The binder covers a patch of a ketosteroid isomerase-like protein from Actinomycetes that is built mostly from β-strands and their neighbouring loops. This surface mixes aliphatic and aromatic side chains with polar and charged ones. All structures and outcomes here come from computation, and none from experiment.

Target sequence: MSATPATSATSFTVPFDPERPDLTADTDIQNEIFIQVFNSGDGELFNRLYLDDSISNFSGEPLTGAARLAFFKEFLASKPTLEARVTHSYVAGDVALIGVEYAIDSTGPDGEPVRLEGVCTDVLRKTEDGRWLMAIDRPVAATGLVADQ

Starting binder, a minibinder of 92 residues: MDIELLEKYNLKNEFNEEVIEEEVVDLISEKFEKKGYKVLETALAEYYPKKKRAIFAFVLEKDGEQYLVMVSIKQNEDGILDLEIKSMNKLR

A model of the two together, with the target as the first chain:
Amino acid sequence: MSATPATSATSFTVPFDPERPDLTADTDIQNEIFIQVFNSGDGELFNRLYLDDSISNFSGEPLTGAARLAFFKEFLASKPTLEARVTHSYVAGDVALIGVEYAIDSTGPDGEPVRLEGVCTDVLRKTEDGRWLMAIDRPVAATGLVADQ
Amino acid sequence: MDIELLEKYNLKNEFNEEVIEEEVVDLISEKFEKKGYKVLETALAEYYPKKKRAIFAFVLEKDGEQYLVMVSIKQNEDGILDLEIKSMNKLR
Repeated sequence: MSATPATSATSFTVPFDPERPDLTADTDIQNEIFIQVFNSGDGELFNRLYLDDSISNFSGEPLTGAARLAFFKEFLASKPTLEARVTHSYVAGDVALIGVEYAIDSTGPDGEPVRLEGVCTDVLRKTEDGRWLMAIDRPVAATGLVADQ
Repeated sequence: MDIELLEKYNLKNEFNEEVIEEEVVDLISEKFEKKGYKVLETALAEYYPKKKRAIFAFVLEKDGEQYLVMVSIKQNEDGILDLEIKSMNKLR
């Protein structure tokens, strides 16, 4: 199996440009793009769904820049599985607030299965070239995503 | 109408996301509520802790209309916060 077909726009159910991704303001489309890229295990591609200056709290602490990229590459390389459902959204101007219920199945440091469930409030912003990207994710998990692992 | 949300507030602790969300967002929410808005949701939209700046998003409702309001929070050298509405857009 090659990871390259999973990063191709033709291998995804909802197609998008992998070099310049756009989550869009359509919450169903953005949710599907986010899920399919997460589930591809491609941390570099997943990182492109985020603004350069954005903050990810996915790790349990706020990560930006190179640290965010490094975390996404390491975490997604283990091939975790994301399920997510949009519960509500507010979209106006260049900003969107998205409420999401999620579950992530992953592998812990000792190889044991881990399932994390929770809610996330995501903020997306529209770039100058019209693409919508993740500005801040804030998952609130019952047990934390990676805090004690 | 709400461009007058400029305010000085002396932040008790370091500039971090938890302290701002626990104290500053509550203060801002009270000011919106005093003007007849209901605060439906808040979220941190931008966070620059080294520059002591943040932007919070507020979803407000009044008279059946909903608004997405972006509020700038900037801490000056004296620890005093400057609060400013950066934008207010009607939803739907």

Each mutant is compared with its parent, the best design up to that point.

## Mutant 1: A43I/L91S

Should A43I/L91S be avoided?

Prediction: Not necessarily; it is about neutral.

On the binder's first strand, Ala43 rests against target Leu97, whereas the larger Ile43 meets Thr121. In a binder loop, Ser91 trades leucine's nonpolar contacts with target Tyr90 and Val91 for a hydrogen bond to the Val91 backbone, still touching Ala92. New contacts form with target Pro62 and Gly93, but binder Glu21 loses its salt bridge to Arg138. Gains and losses may cancel, and the parent stays.

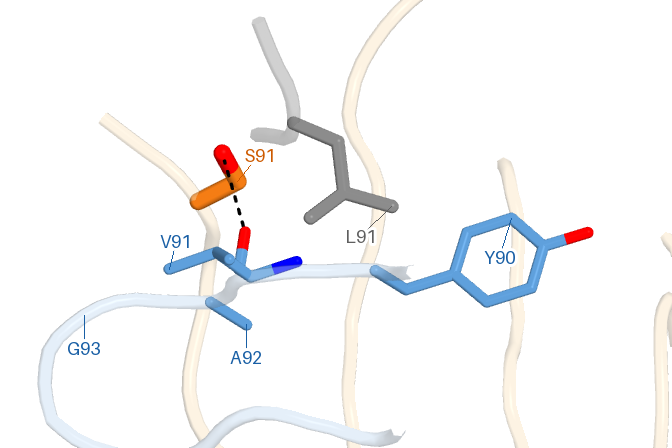
L91S near target Tyr90, Val91, Ala92 and Gly93, with the old side chain gray, the new one orange and target residues blue. The close-ups each come from a single predicted structure, whose polar contacts are dashed; the discussion ignores those that don't recur across predictions.

## Mutant 2: E46R/Y48F

Is E46R/Y48F at least as good as the parent?

Prediction: No, it falls short.

In the parent's first strand, Glu46 forms a salt bridge with target Arg125, and Tyr48 hydrogen-bonds to target Asp53. The mutant cannot be placed reliably on the target. Arginine would face a like charge and phenylalanine lacks the hydroxyl, so either edit could be responsible.

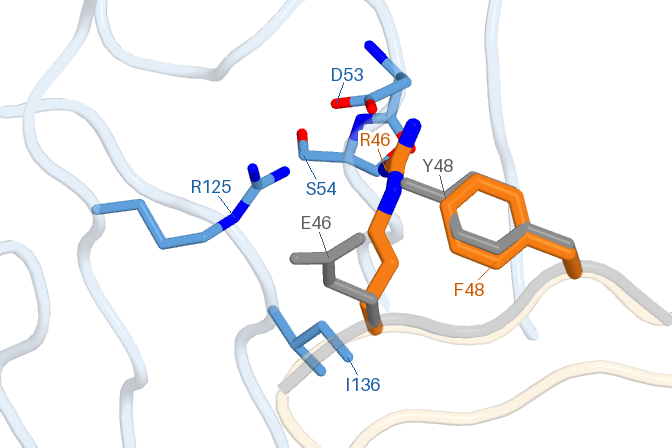
E46R/Y48F laid onto the parent's pose, near target Asp53, Ser54, Arg125 and Ile136.

## Mutant 3: E21R/V59L

Does E21R/V59L make a better or a worse binder?

Prediction: A worse binder.

The parent's helical Glu21 pairs with target Arg138, and its second-strand Val59 lies against target Tyr90. The mutant's binding mode is uncertain. Charge reversal may repel Arg138, or leucine may crowd the tyrosine ring; the two effects cannot be separated.

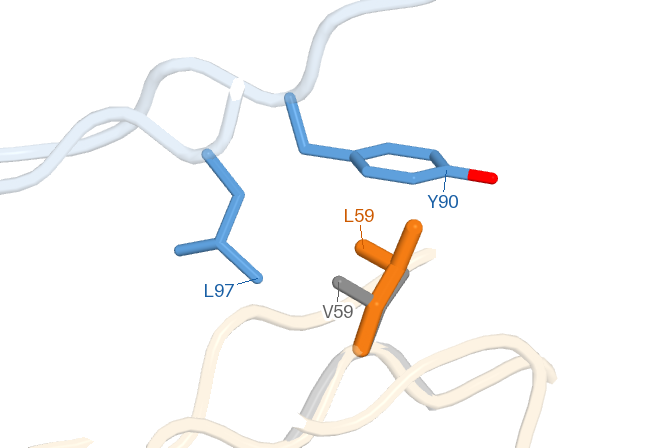
V59L laid onto the parent's pose, beside target Tyr90 and Leu97.

## Mutant 4: E46L/L81F

Should we steer clear of E46L/L81F?

Prediction: No, it boosts binding greatly.

The binder shifts on the target. Position 46 gives up its salt bridge to Arg125 and, as leucine, nestles against target Ile55, Asn57 and Ile136. Binder Glu41, the Tyr47 backbone and Tyr48 gain hydrogen bonds to target Tyr90, Asn57 and Glu61 respectively, while the bridge from binder Glu21 to Arg138 disappears.

Burying leucine between isoleucines plausibly pays better than an exposed charge pair. Position 81, on the binder's fourth strand, makes no lasting target contact before or after, but it could influence the fold, so the credit is shared. This mutant becomes the parent.

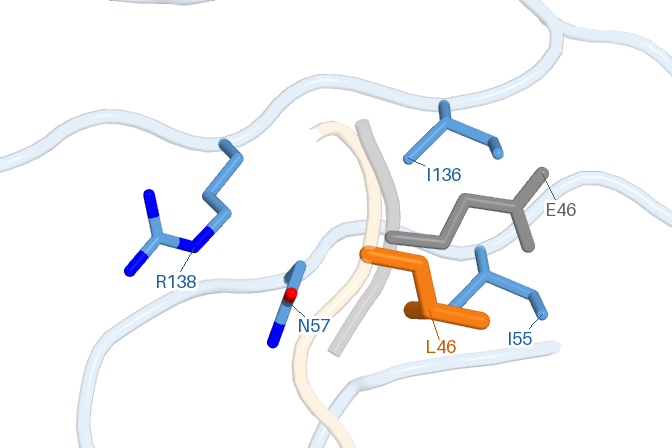
E46L with the old binder laid onto the new pose, among target Ile55, Asn57, Ile136 and Arg138.

## Mutant 5: A57L

We need a binder that at least equals the parent. Does A57L clear that bar?

Prediction: No, it falls far short.

Ala57, on the binder's second strand, touches target Leu97. Leucine keeps that contact and reaches Val123, but binder Met70 loses Val123, Glu41 no longer leans on target Tyr90, and Tyr48 loses its hydrogen bond to Glu61. The extra bulk probably wedges the surfaces apart.

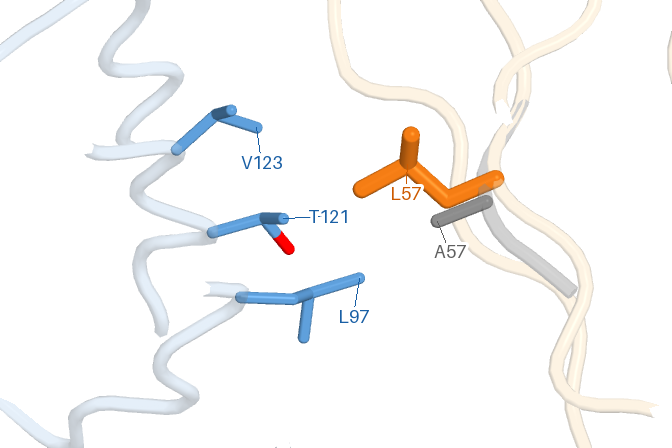
A57L beside target Leu97, Thr121 and Val123.

## Mutant 6: L68I

Does L68I turn the parent into a better or a worse binder?

Prediction: A worse one.

From the binder's third strand, Leu68 covers target Ala92, Val95, Ala96 and Leu97. Isoleucine keeps the alanines and adds Tyr90 but loses Val95 and Leu97, although binder Asn89 picks up Val95. Branching closer to the backbone seems to fit this hydrophobic patch less well.

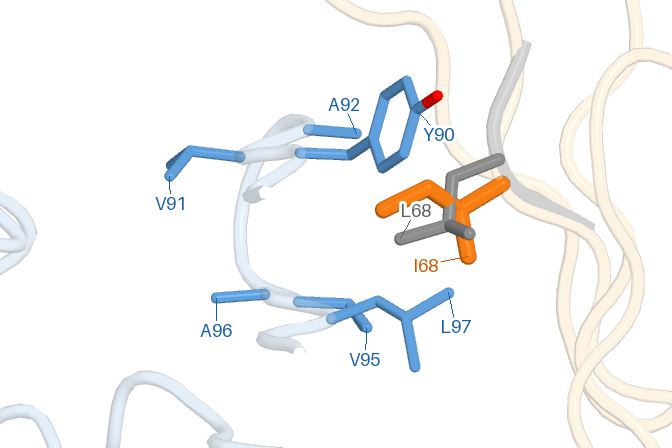
L68I against target Tyr90, Ala92, Val95, Ala96 and Leu97.

## Mutant 7: E41I

Is E41I an edit to avoid?

Prediction: Yes, binding drops.

Glu41, on the binder's first strand, both lies against target Tyr90 and hydrogen-bonds to it. Isoleucine preserves only the nonpolar contact. The tyrosine hydroxyl is left without this partner, which likely explains the loss.

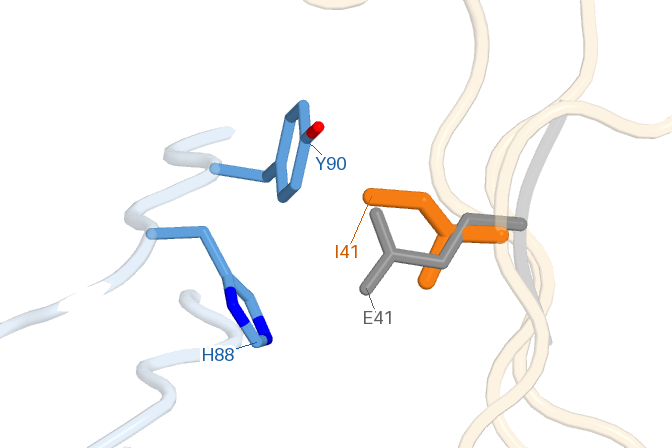
E41I near target His88 and Tyr90.

## Mutant 8: L46F

Does L46F match or surpass the parent?

Prediction: No, it is far weaker.

Binder Leu46 fits among target Ile55, Asn57 and Ile136, but with phenylalanine no dependable arrangement of the complex emerges. Both side chains are hydrophobic, so the rigid ring may simply be too large for the space.

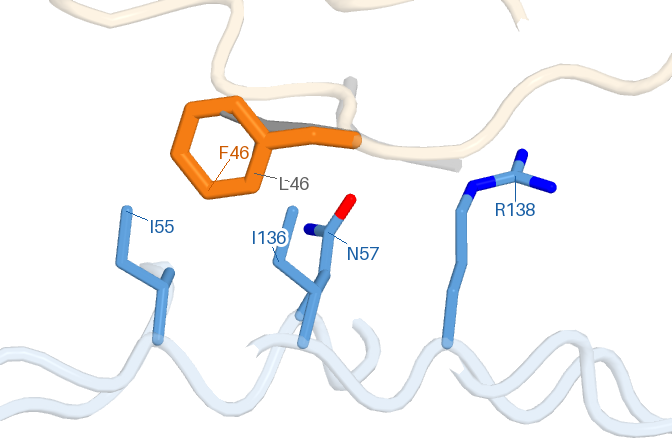
L46F laid onto the parent's pose, among target Ile55, Asn57, Ile136 and Arg138.

## Mutant 9: L68V/M70W

Is the binder better or worse with L68V/M70W?

Prediction: Much worse.

In the parent's third strand, Leu68 spans the target patch around Val95 and Leu97, and Met70 touches target Val123. The mutant has no well-defined position on the target. Valine may leave a gap and tryptophan may collide where flexible methionine fits, but neither edit is tested alone.

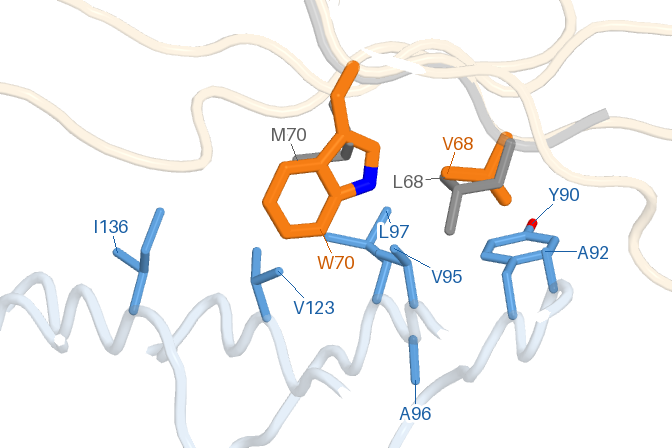
L68V/M70W laid onto the parent's pose, facing target Ala92, Val95, Leu97 and Val123.

## Mutant 10: L46I

Should L46I be avoided?

Prediction: Yes, binding drops sharply.

Where binder Leu46 engages target Ile55, Asn57 and Ile136, isoleucine only grazes Ile136. Target Glu61 also loses its hydrogen bond with binder Tyr48 and its salt bridge with Lys50. Together with L46F, this suggests that the site selects for leucine's shape and that hydrophobicity alone is insufficient.

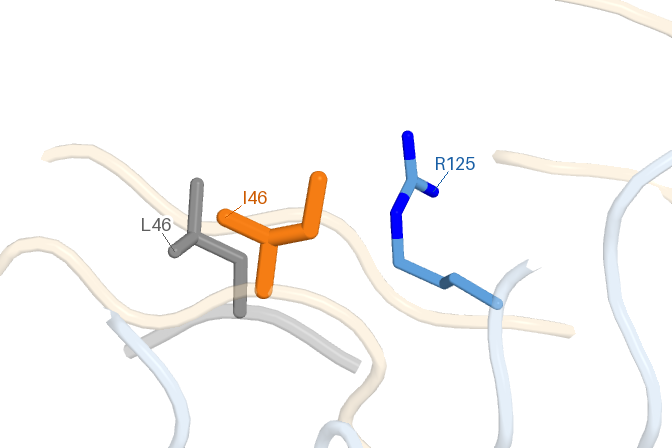
L46I with the old binder laid onto the new pose, near target Arg125.

## Mutant 11: L44H

Does L44H hold its own against the parent?

Prediction: No, it trails by a wide margin.

Leu44, on the binder's first strand, lies against target Arg138, whose side chain has a nonpolar stem. With histidine, the model finds no convincing complex. A polar ring is probably a poor substitute for leucine here, and would repel arginine if protonated.

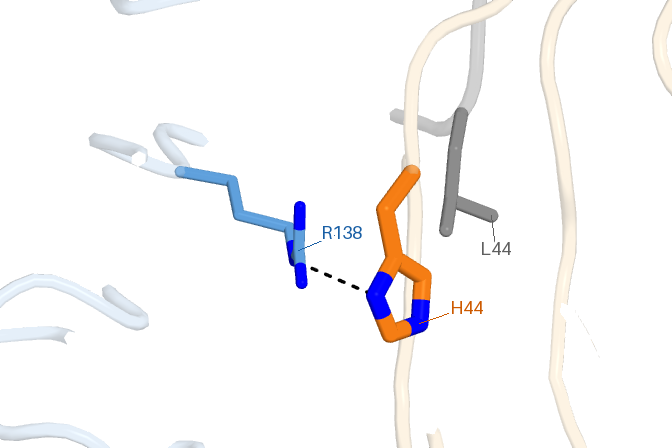
L44H beside target Arg138.

## Mutant 12: A45P

Does A45P leave us with a better or a worse binder?

Prediction: A far worse binder.

Binder Ala45 only brushes target Asn57, Thr121, Val123, Ile136 and Arg138, yet proline leaves the docking unresolved. Proline lacks a backbone NH and restricts the chain's angles, so it likely distorts the first strand, which carries much of the interface.

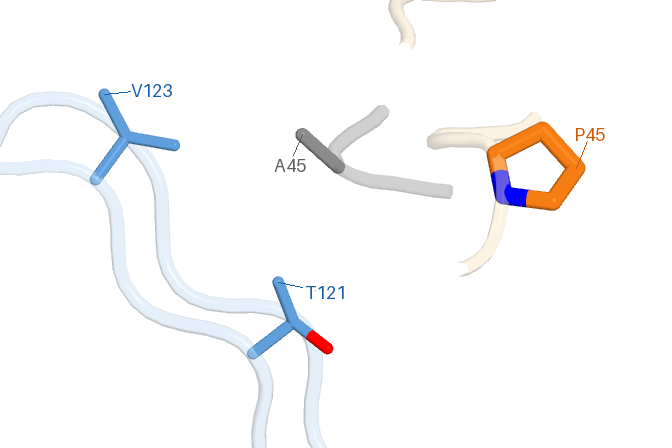
A45P laid onto the parent's pose, near target Thr121 and Val123.

## Mutant 13: A43I

Should A43I on its own be avoided?

Prediction: Yes, it weakens binding.

Binder Ile43 keeps alanine's contact with target Leu97 and adds Tyr90, while binder Tyr48 and Leu68 gain Ile55 and Tyr90 respectively. Farther along the first strand, however, Leu46 and the Tyr47 backbone let go of target Asn57, and Tyr48 loses its hydrogen bond to Glu61. The added bulk may displace the strand. The same edit was part of a neutral mutant earlier, but alongside L91S and before the binder shifted.

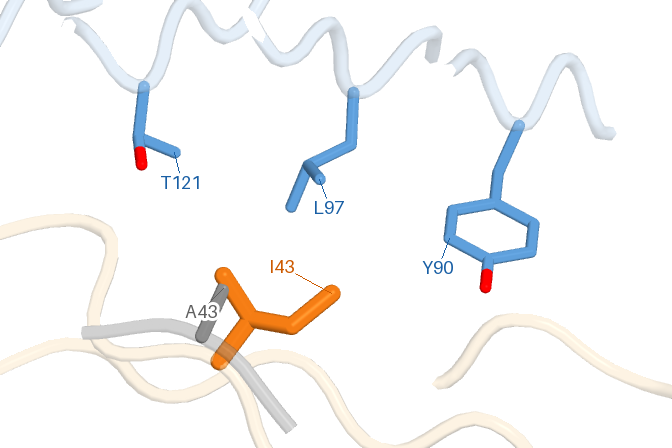
A43I among target Tyr90, Leu97 and Thr121.

## Mutant 14: L91I

Is L91I at least the parent's equal?

Prediction: Yes, and it surpasses the parent.

In the binder's terminal loop, Leu91 touches target Tyr90 and Ala92, whereas isoleucine touches only Tyr90. The contacts do not explain the gain, though β-branching might steady the end of the chain. This mutant becomes the parent.

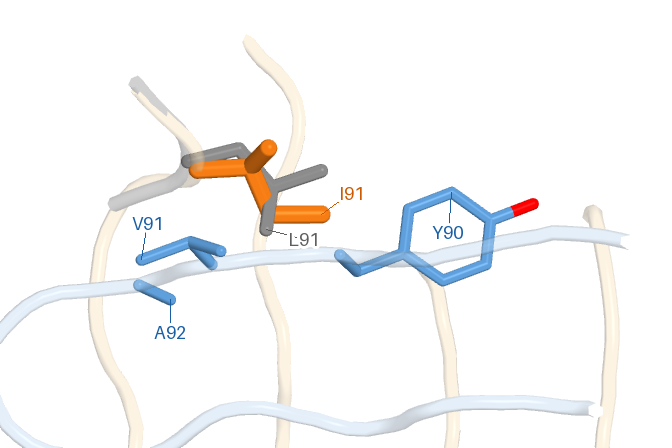
L91I beside target Tyr90, Val91 and Ala92.

## Mutant 15: Q66N/I91L

Does Q66N/I91L make the binder better or worse?

Prediction: Considerably worse.

Restoring binder Leu91 brings back the contact with target Ala92 but undoes the previous improvement. Position 66, on the binder's third strand, has no persistent target contact as glutamine or asparagine. The drop is larger than the gain from L91I, so Q66N may contribute, perhaps through the binder's own structure. The parent stays.

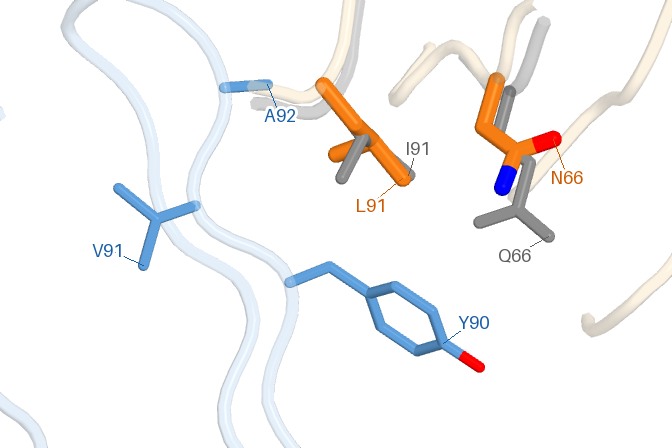
Q66N/I91L, with target Tyr90, Val91 and Ala92 drawn.

## What the target asks of a binder

The best design is mutant 14, carrying E46L/L81F/L91I. Its interface is modelled with confidence, and it is predicted to bind far better than the starting design.

Final sequence: MDIELLEKYNLKNEFNEEVIEEEVVDLISEKFEKKGYKVLETALALYYPKKKRAIFAFVLEKDGEQYLVMVSIKQNEDGIFDLEIKSMNKIR

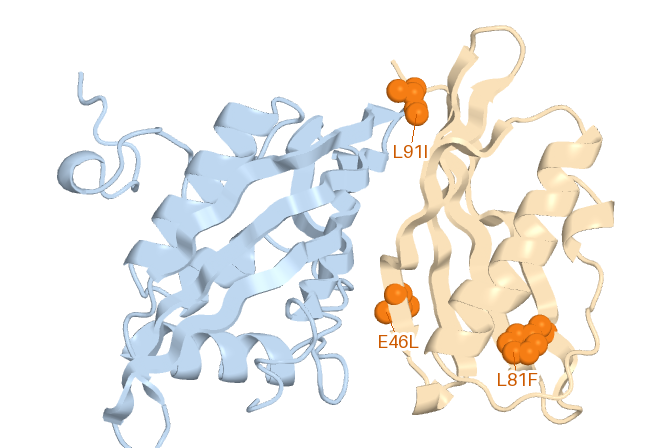
The final complex, with the target pale blue, the binder pale orange and side chains that differ from the start as orange spheres.

The predictions favor closely fitted aliphatic side chains on the binder's strands: Leu46 against target Ile55, Asn57 and Ile136, Leu68 over Ala92, Val95, Ala96 and Leu97, and Leu44 along Arg138. Binder positions 43 and 57, near target Leu97, do best as small alanines. Around target Tyr90, the favored arrangement combines a hydrogen-bonding Glu41 with nonpolar Ile91 and Val59.

Polar contacts frame this core. Binder Glu17 pairs with target Arg138, Glu41 also reaches His88, the Tyr47 backbone bonds to Asn57, and Tyr48 and Lys50 hold Glu61. The link from Tyr48 to Glu61 is lost in several weaker mutants and looks worth preserving.

The predictions disfavor extra bulk at binder positions 43 and 57, isoleucine at 41, 46 or 68, phenylalanine at 46, histidine at 44 and proline at 45. On this surface, a side chain's shape appears to matter as much as its hydrophobicity.